# Mutating a nanobody against a (2Fe-2S) ferredoxin domain-containing protein

The target is a (2Fe-2S) ferredoxin domain-containing protein: MVIVEVCIGTDCHSKGAYELVRALKSLVKKNNLNDQVVIKGTFCVGHCTKAVSVKVDHDRIYSVEPEKAEEFFNECIKGNLELCRI

The starting nanobody (VHH), numbered sequentially along its chain: QVQLVESGGGVVQPGRSLRLSCAASGSGFSPAYEGWYRQAPGKQRELVASITIFEGRINYADSVKGRFTISRDNSKNTMYLQMNSLKPEDTAVYYCYAETYRRSGNTFYFTGDYWGQGTQVTVSS

All structures and effects on binding described here are computed, not measured.

## 1. F110Y

F110Y, in CDR3, ranks far worse than the starting design, which remains the parent (the best design so far). Binder F110 lies against target Y18, V21, I39 and K40, while the tyrosine variant cannot be placed reliably on the target. The likely problem is a hydroxyl group entering a largely nonpolar site.

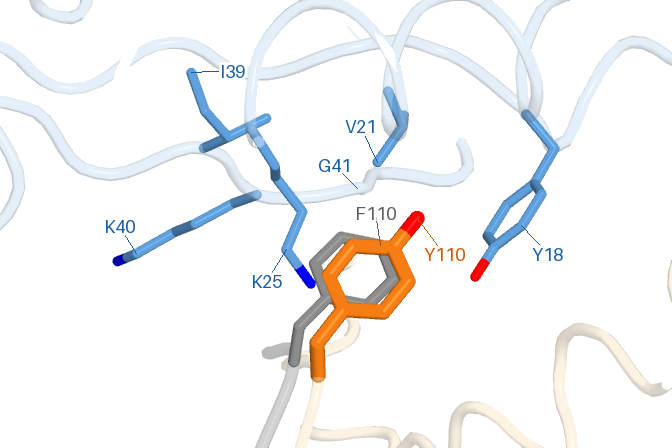
F110Y with target Y18, V21, K25, I39, K40 and G41, showing the old side chain in gray, the new one in orange and target residues in blue. In every panel, a dashed line is a polar contact in that particular model; the description keeps to bonds found in a majority of the models.

## 2. P31I

The CDR1 mutation P31I leaves the ranking about the same and is not kept. Neither proline nor isoleucine makes a lasting contact with the target, so the added hydrophobic surface probably goes unused.

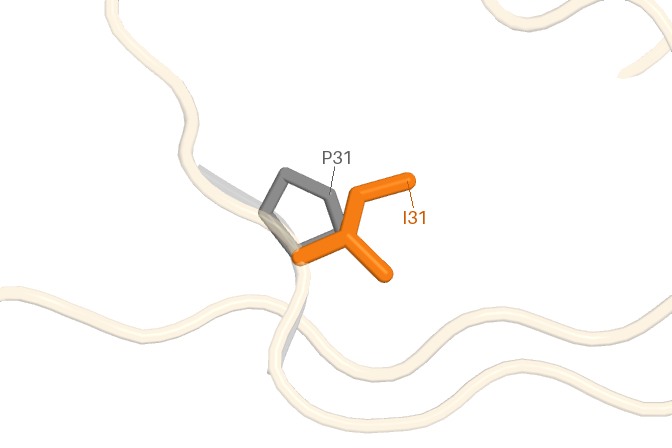
P31I, with no target residue near enough to draw.

## 3. R57Q

R57Q, in CDR2, ranks level with the parent and is set aside. The arginine forms a salt bridge with target E19, whereas glutamine only grazes target S14, K15 and G16. Binder F54 gains contact with target Y18 as binder A32 loses it, and binder E55 reaches target T10. The salt bridge seems either minor or easily compensated.

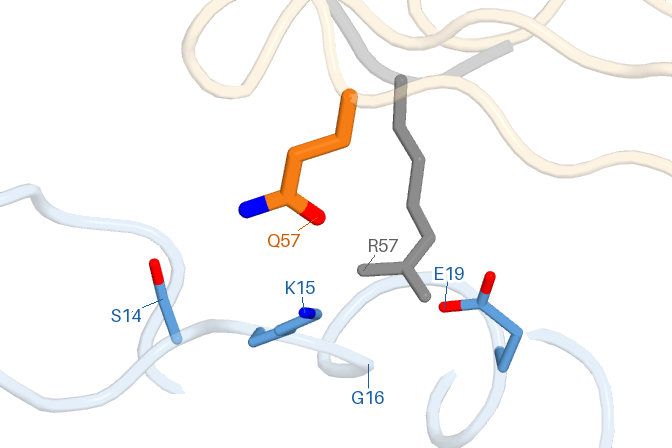
R57Q with target S14, K15, G16 and E19.

## 4. T52L and N106S

Combining T52L in CDR2 with N106S in CDR3 gives a large predicted loss, and both are dropped. In the parent, T52 rests on target Y18, and N106 touches target F43 while its backbone hydrogen-bonds to target T42 and F43. The variant has no dependable pose, and either mutation could be responsible.

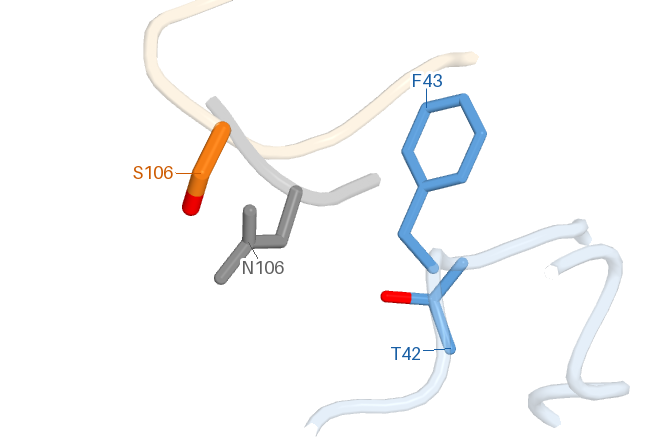
N106S with target T42 and F43.

## 5. A32Y and E99L

With A32Y in CDR1 and E99L in CDR3, the ranking hardly moves, so the parent stays. Binder Y32 keeps alanine's contact with target Y18 and adds target I8. Binder L99 touches target V21 but gives up glutamate's hydrogen bond to target Y18 and salt bridges to target R22 and K25.

The pose also shifts. Among other changes, binder Y33 replaces binder N59 in hydrogen-bonding to target E19. New packing may offset the lost polar contacts, but the two effects cannot be separated.

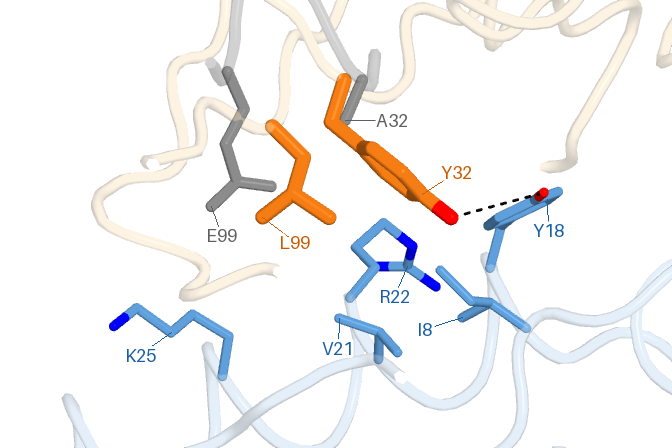
E99L and A32Y with target I8, Y18, V21, R22 and K25.

## 6. F108I and D113N

The CDR3 pair F108I and D113N ranks better and becomes the parent. Like phenylalanine, I108 packs against target I8 and G41 and forms a backbone-to-backbone hydrogen bond with G41, in a target strand. It also touches target F43. Binder N113 just brushes target K25, where aspartate had no stable contact.

A β-branched residue plausibly suits this strand-like pairing, though the gain belongs to the two mutations together.

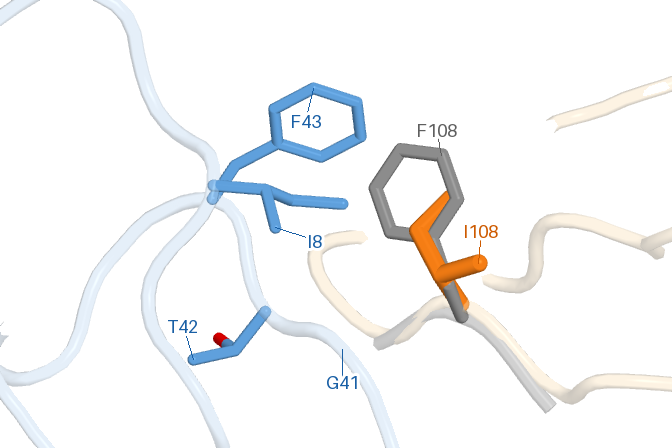
F108I with target I8, G41, T42 and F43.

## 7. T52I

On its own, T52I in CDR2 ranks higher and is carried forward. Threonine touches only Y18 on the target helix, while isoleucine covers both Y18 and E19. Binder E55 gains a hydrogen bond to the backbone of target A17, and binder R57 recovers its salt bridge with target E19. Binder E99 settles against target R22 but loses its bridge to target K25.

Isoleucine keeps threonine's branching and swaps the hydroxyl for an ethyl group, which probably fills the space beside the helix better.

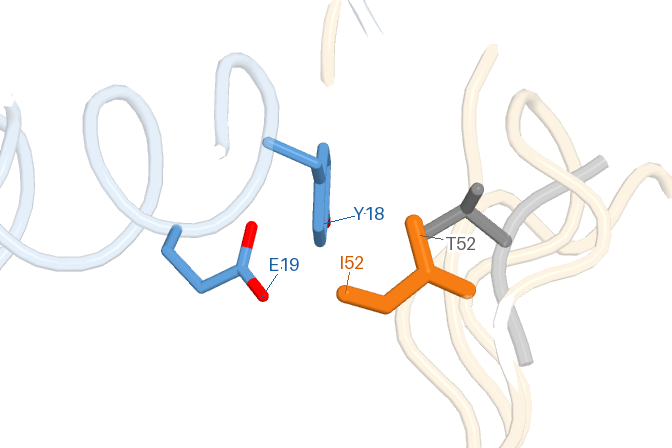
T52I with target Y18 and E19.

## 8. I52T and I108F

Reverting two positions with I52T and I108F ranks far lower, so both isoleucines stay. Binder T52 retains target Y18 but loses E19. Binder F108 touches the same target residues as I108 and keeps the backbone hydrogen bond, so the contacts hardly explain the size of the drop. N113 is still present and evidently cannot sustain the parent's rank alone.

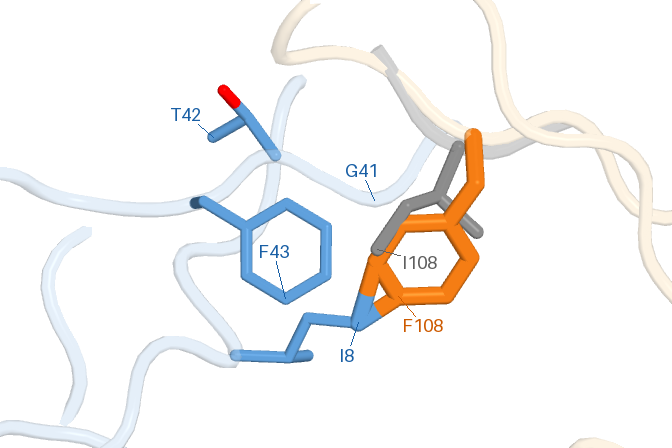
I108F with target I8, G41, T42 and F43.

## 9. I52R and R57Y

A large predicted loss follows I52R and R57Y, both in CDR2, and neither is kept. The parent uses I52 against target Y18 and E19, and R57 for a salt bridge to that same glutamate. No reliable complex emerges for the variant. Since R57Q was tolerated earlier, the long, charged side chain at 52 is the likelier cause, although tyrosine at 57 is untested alone.

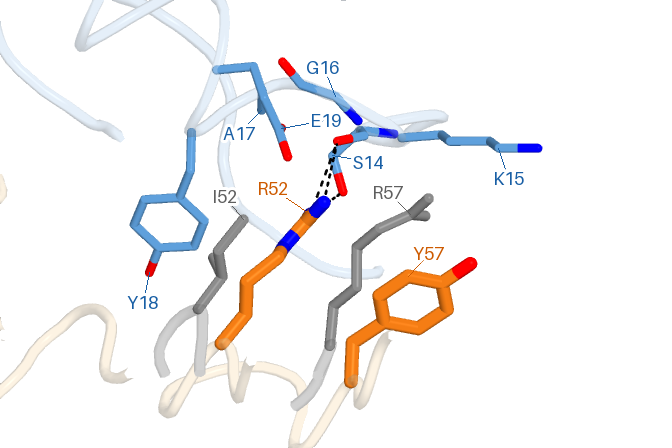
I52R and R57Y with target S14 through E19.

## 10. Y109E

Y109E, in CDR3, makes no real difference to the ranking and is not adopted. Both side chains lie against target K40, and glutamate adds a salt bridge to it. That attraction may only repay the cost of desolvating the charges and losing the ring.

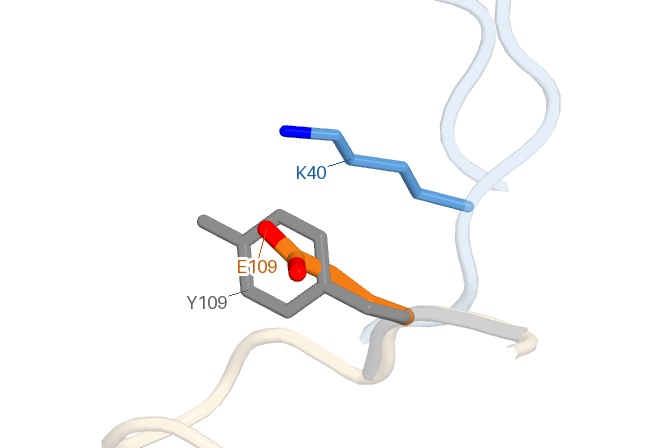
Y109E with target K40.

## 11. R103M

The CDR3 variant R103M ranks about even with the parent, which stays. Arginine and methionine both lean on target F43, suggesting that this contact depends on the nonpolar part of the side chain and does not need the charge.

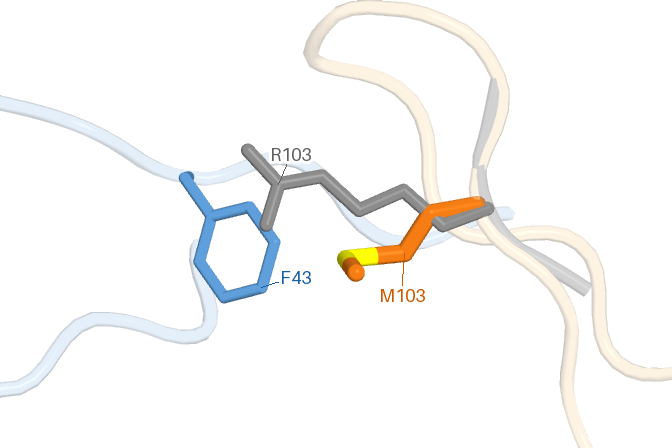
R103M with target F43.

## 12. Y33S

Y33S, in CDR1, ranks worse and is discarded. Tyrosine spans target Y18 and R22. Serine still touches Y18, and even hydrogen-bonds to it, but no longer reaches R22. Packing on the target helix also thins at binder I52, F54 and E99, although F54 picks up target F43 and E99 bridges to target K25. A small polar group seems a poor substitute for the ring's broad surface.

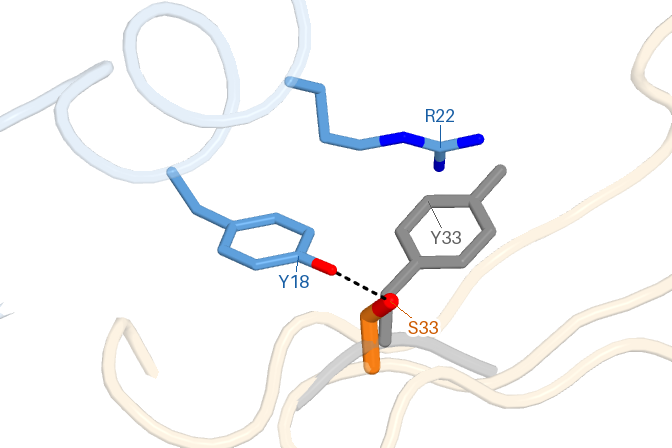
Y33S with target Y18 and R22.

## 13. R103V

R103V, in CDR3, brings a predicted gain and becomes the parent. Valine keeps arginine's contact with target F43, and the differences appear elsewhere. Binder N106 adds hydrogen bonds to target T42 and the backbone of target C44, binder E55 meets target K15, and binder F110 loses contact with target K25.

Methionine removed the charge without benefit, so valine's short, branched shape may be what helps CDR3 settle against this target loop.

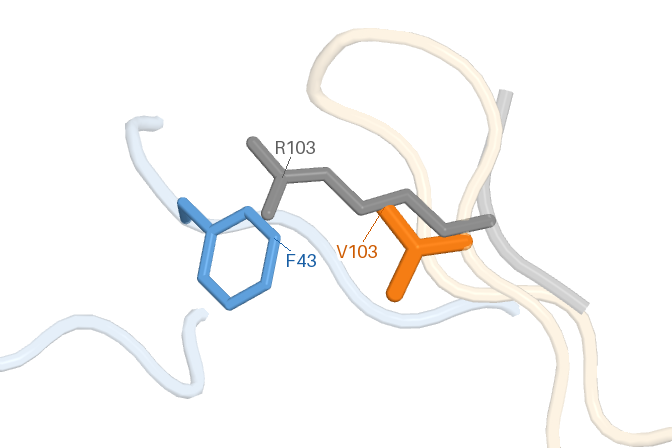
R103V with target F43.

## 14. E55D and I108F

Together, E55D in CDR2 and I108F in CDR3 rank far worse, leaving the parent unchanged. Binder E55 touches target K15 and hydrogen-bonds to the backbone of target G16 and A17, while binder I108 sits among target I8, G41, T42 and F43. The variant's placement is too uncertain to read. Aspartate may be too short for those bonds, phenylalanine may fit poorly, or both.

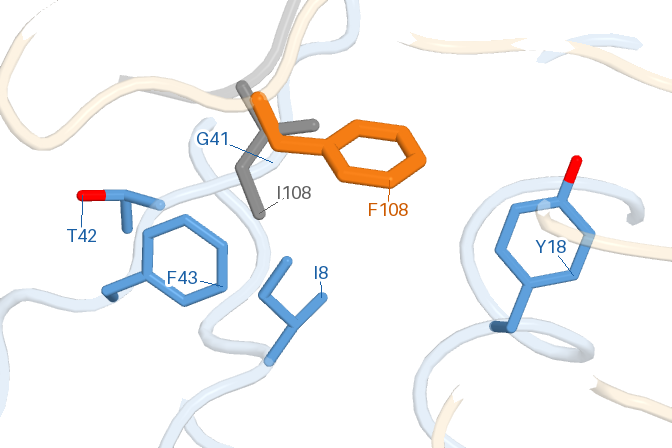
I108F with target I8, Y18, G41, T42 and F43.

## 15. E55S and T107I

The variant carrying E55S in CDR2 and T107I in CDR3 ranks much lower and is dropped. Serine loses glutamate's hold on target K15, G16 and A17, whereas isoleucine touches target K40 as threonine does. Elsewhere, binder F54 leaves target Y18, and binder E99 moves its salt bridge from target R22 to K25. Losing E55's hydrogen bonds is a plausible cause, but T107I cannot be cleared.

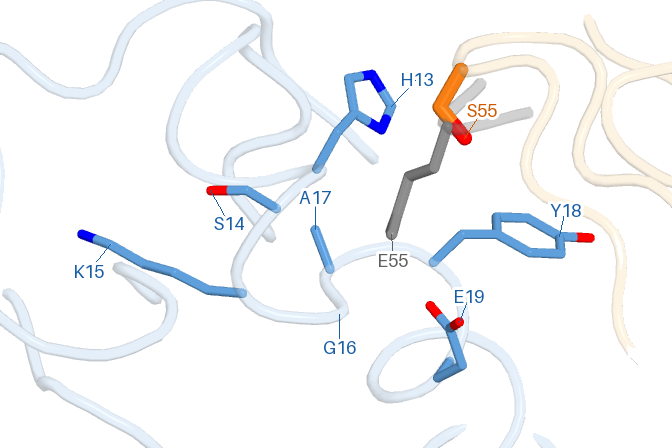
E55S with target H13 through E19.

## 16. Y33D

Y33D, in CDR1, produces a large predicted loss, so tyrosine stays. Aspartate still touches target Y18 and replaces the ring's packing on target R22 with a salt bridge. Binder E99 stops packing on R22, binder F54 leaves Y18, and binder E55 leaves target K15. The new charge pair apparently cannot make up for the lost packing.

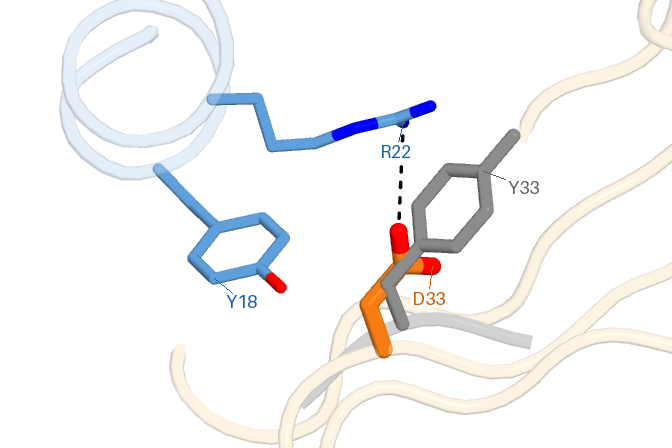
Y33D with target Y18 and R22.

## 17. R57H

The ranking is essentially unchanged by R57H in CDR2, and the parent is retained. Arginine bridges to target E19 but also sits near the positive charge of target K15. Histidine only skims E19, and binder E55 loses its contact with K15. Removing an attraction and a repulsion together may roughly cancel out.

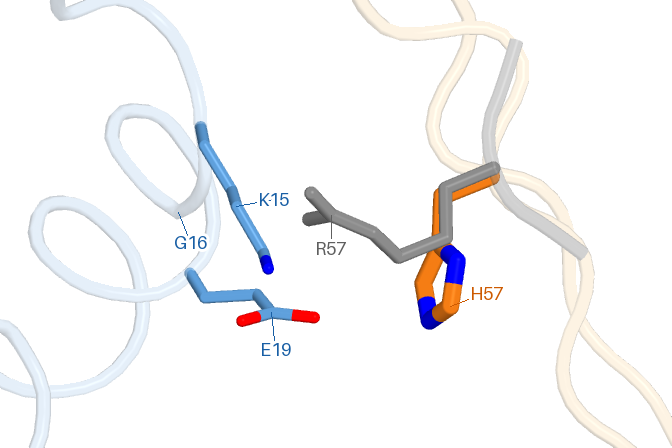
R57H with target K15, G16 and E19.

## 18. Y33R

Y33R, in CDR1, ranks far below the parent and is rejected. Tyrosine lies across target Y18 and R22, but with arginine there is no trustworthy pose to inspect. Losing the ring while placing a positive charge beside target R22 is the probable explanation.

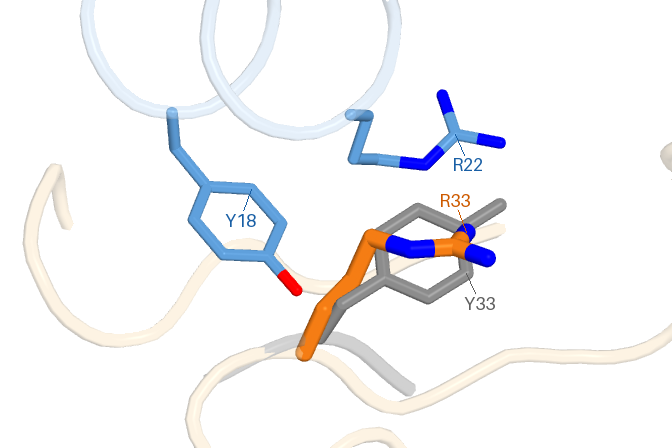
Y33R with target Y18 and R22.

## The final design and what the target wants

The best design is variant 13, which carries T52I, R103V, F108I and D113N. It ranks far better than the start, and its interface is predicted with confidence.

Final sequence: QVQLVESGGGVVQPGRSLRLSCAASGSGFSPAYEGWYRQAPGKQRELVASIIIFEGRINYADSVKGRFTISRDNSKNTMYLQMNSLKPEDTAVYYCYAETYRVSGNTIYFTGNYWGQGTQVTVSS

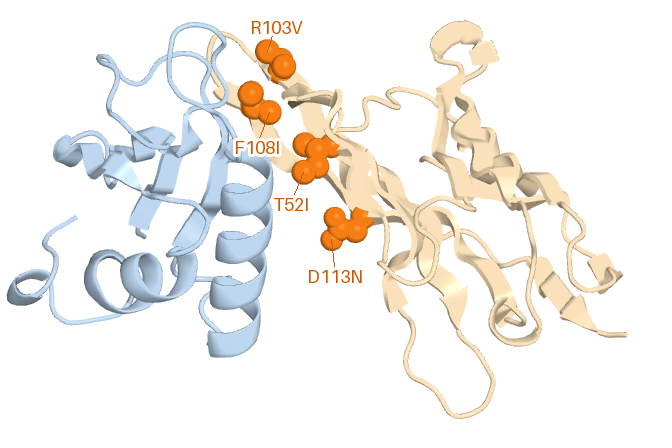
The final complex, with the target in pale blue, the binder in pale orange and side chains that differ from the start as orange spheres.

At the target helix bearing Y18, E19 and R22, the predictions favor broad packing from the binder: an aromatic ring at 33 and isoleucine at 52, supported by A32 and F54. They also favor keeping binder E55, which hydrogen-bonds to the backbone at the start of that helix, although it was only changed in pairs.

Along target I39 to C44, the predictions favor a CDR3 that makes backbone hydrogen bonds through N106 and I108. Compact, branched hydrophobic residues appear to suit 103 and 108, while phenylalanine at 110 spans the target's strand and helix.

The changes to avoid are a hydroxyl on the ring at binder 110 and a small or charged residue at 33. On weaker evidence from paired mutations, so are leucine or arginine at 52 and a return to phenylalanine at 108. Binder positions 31, 57 and 109 tolerate the substitutions tried, and new salt bridges from 33 or 109 bring no predicted gain in binding.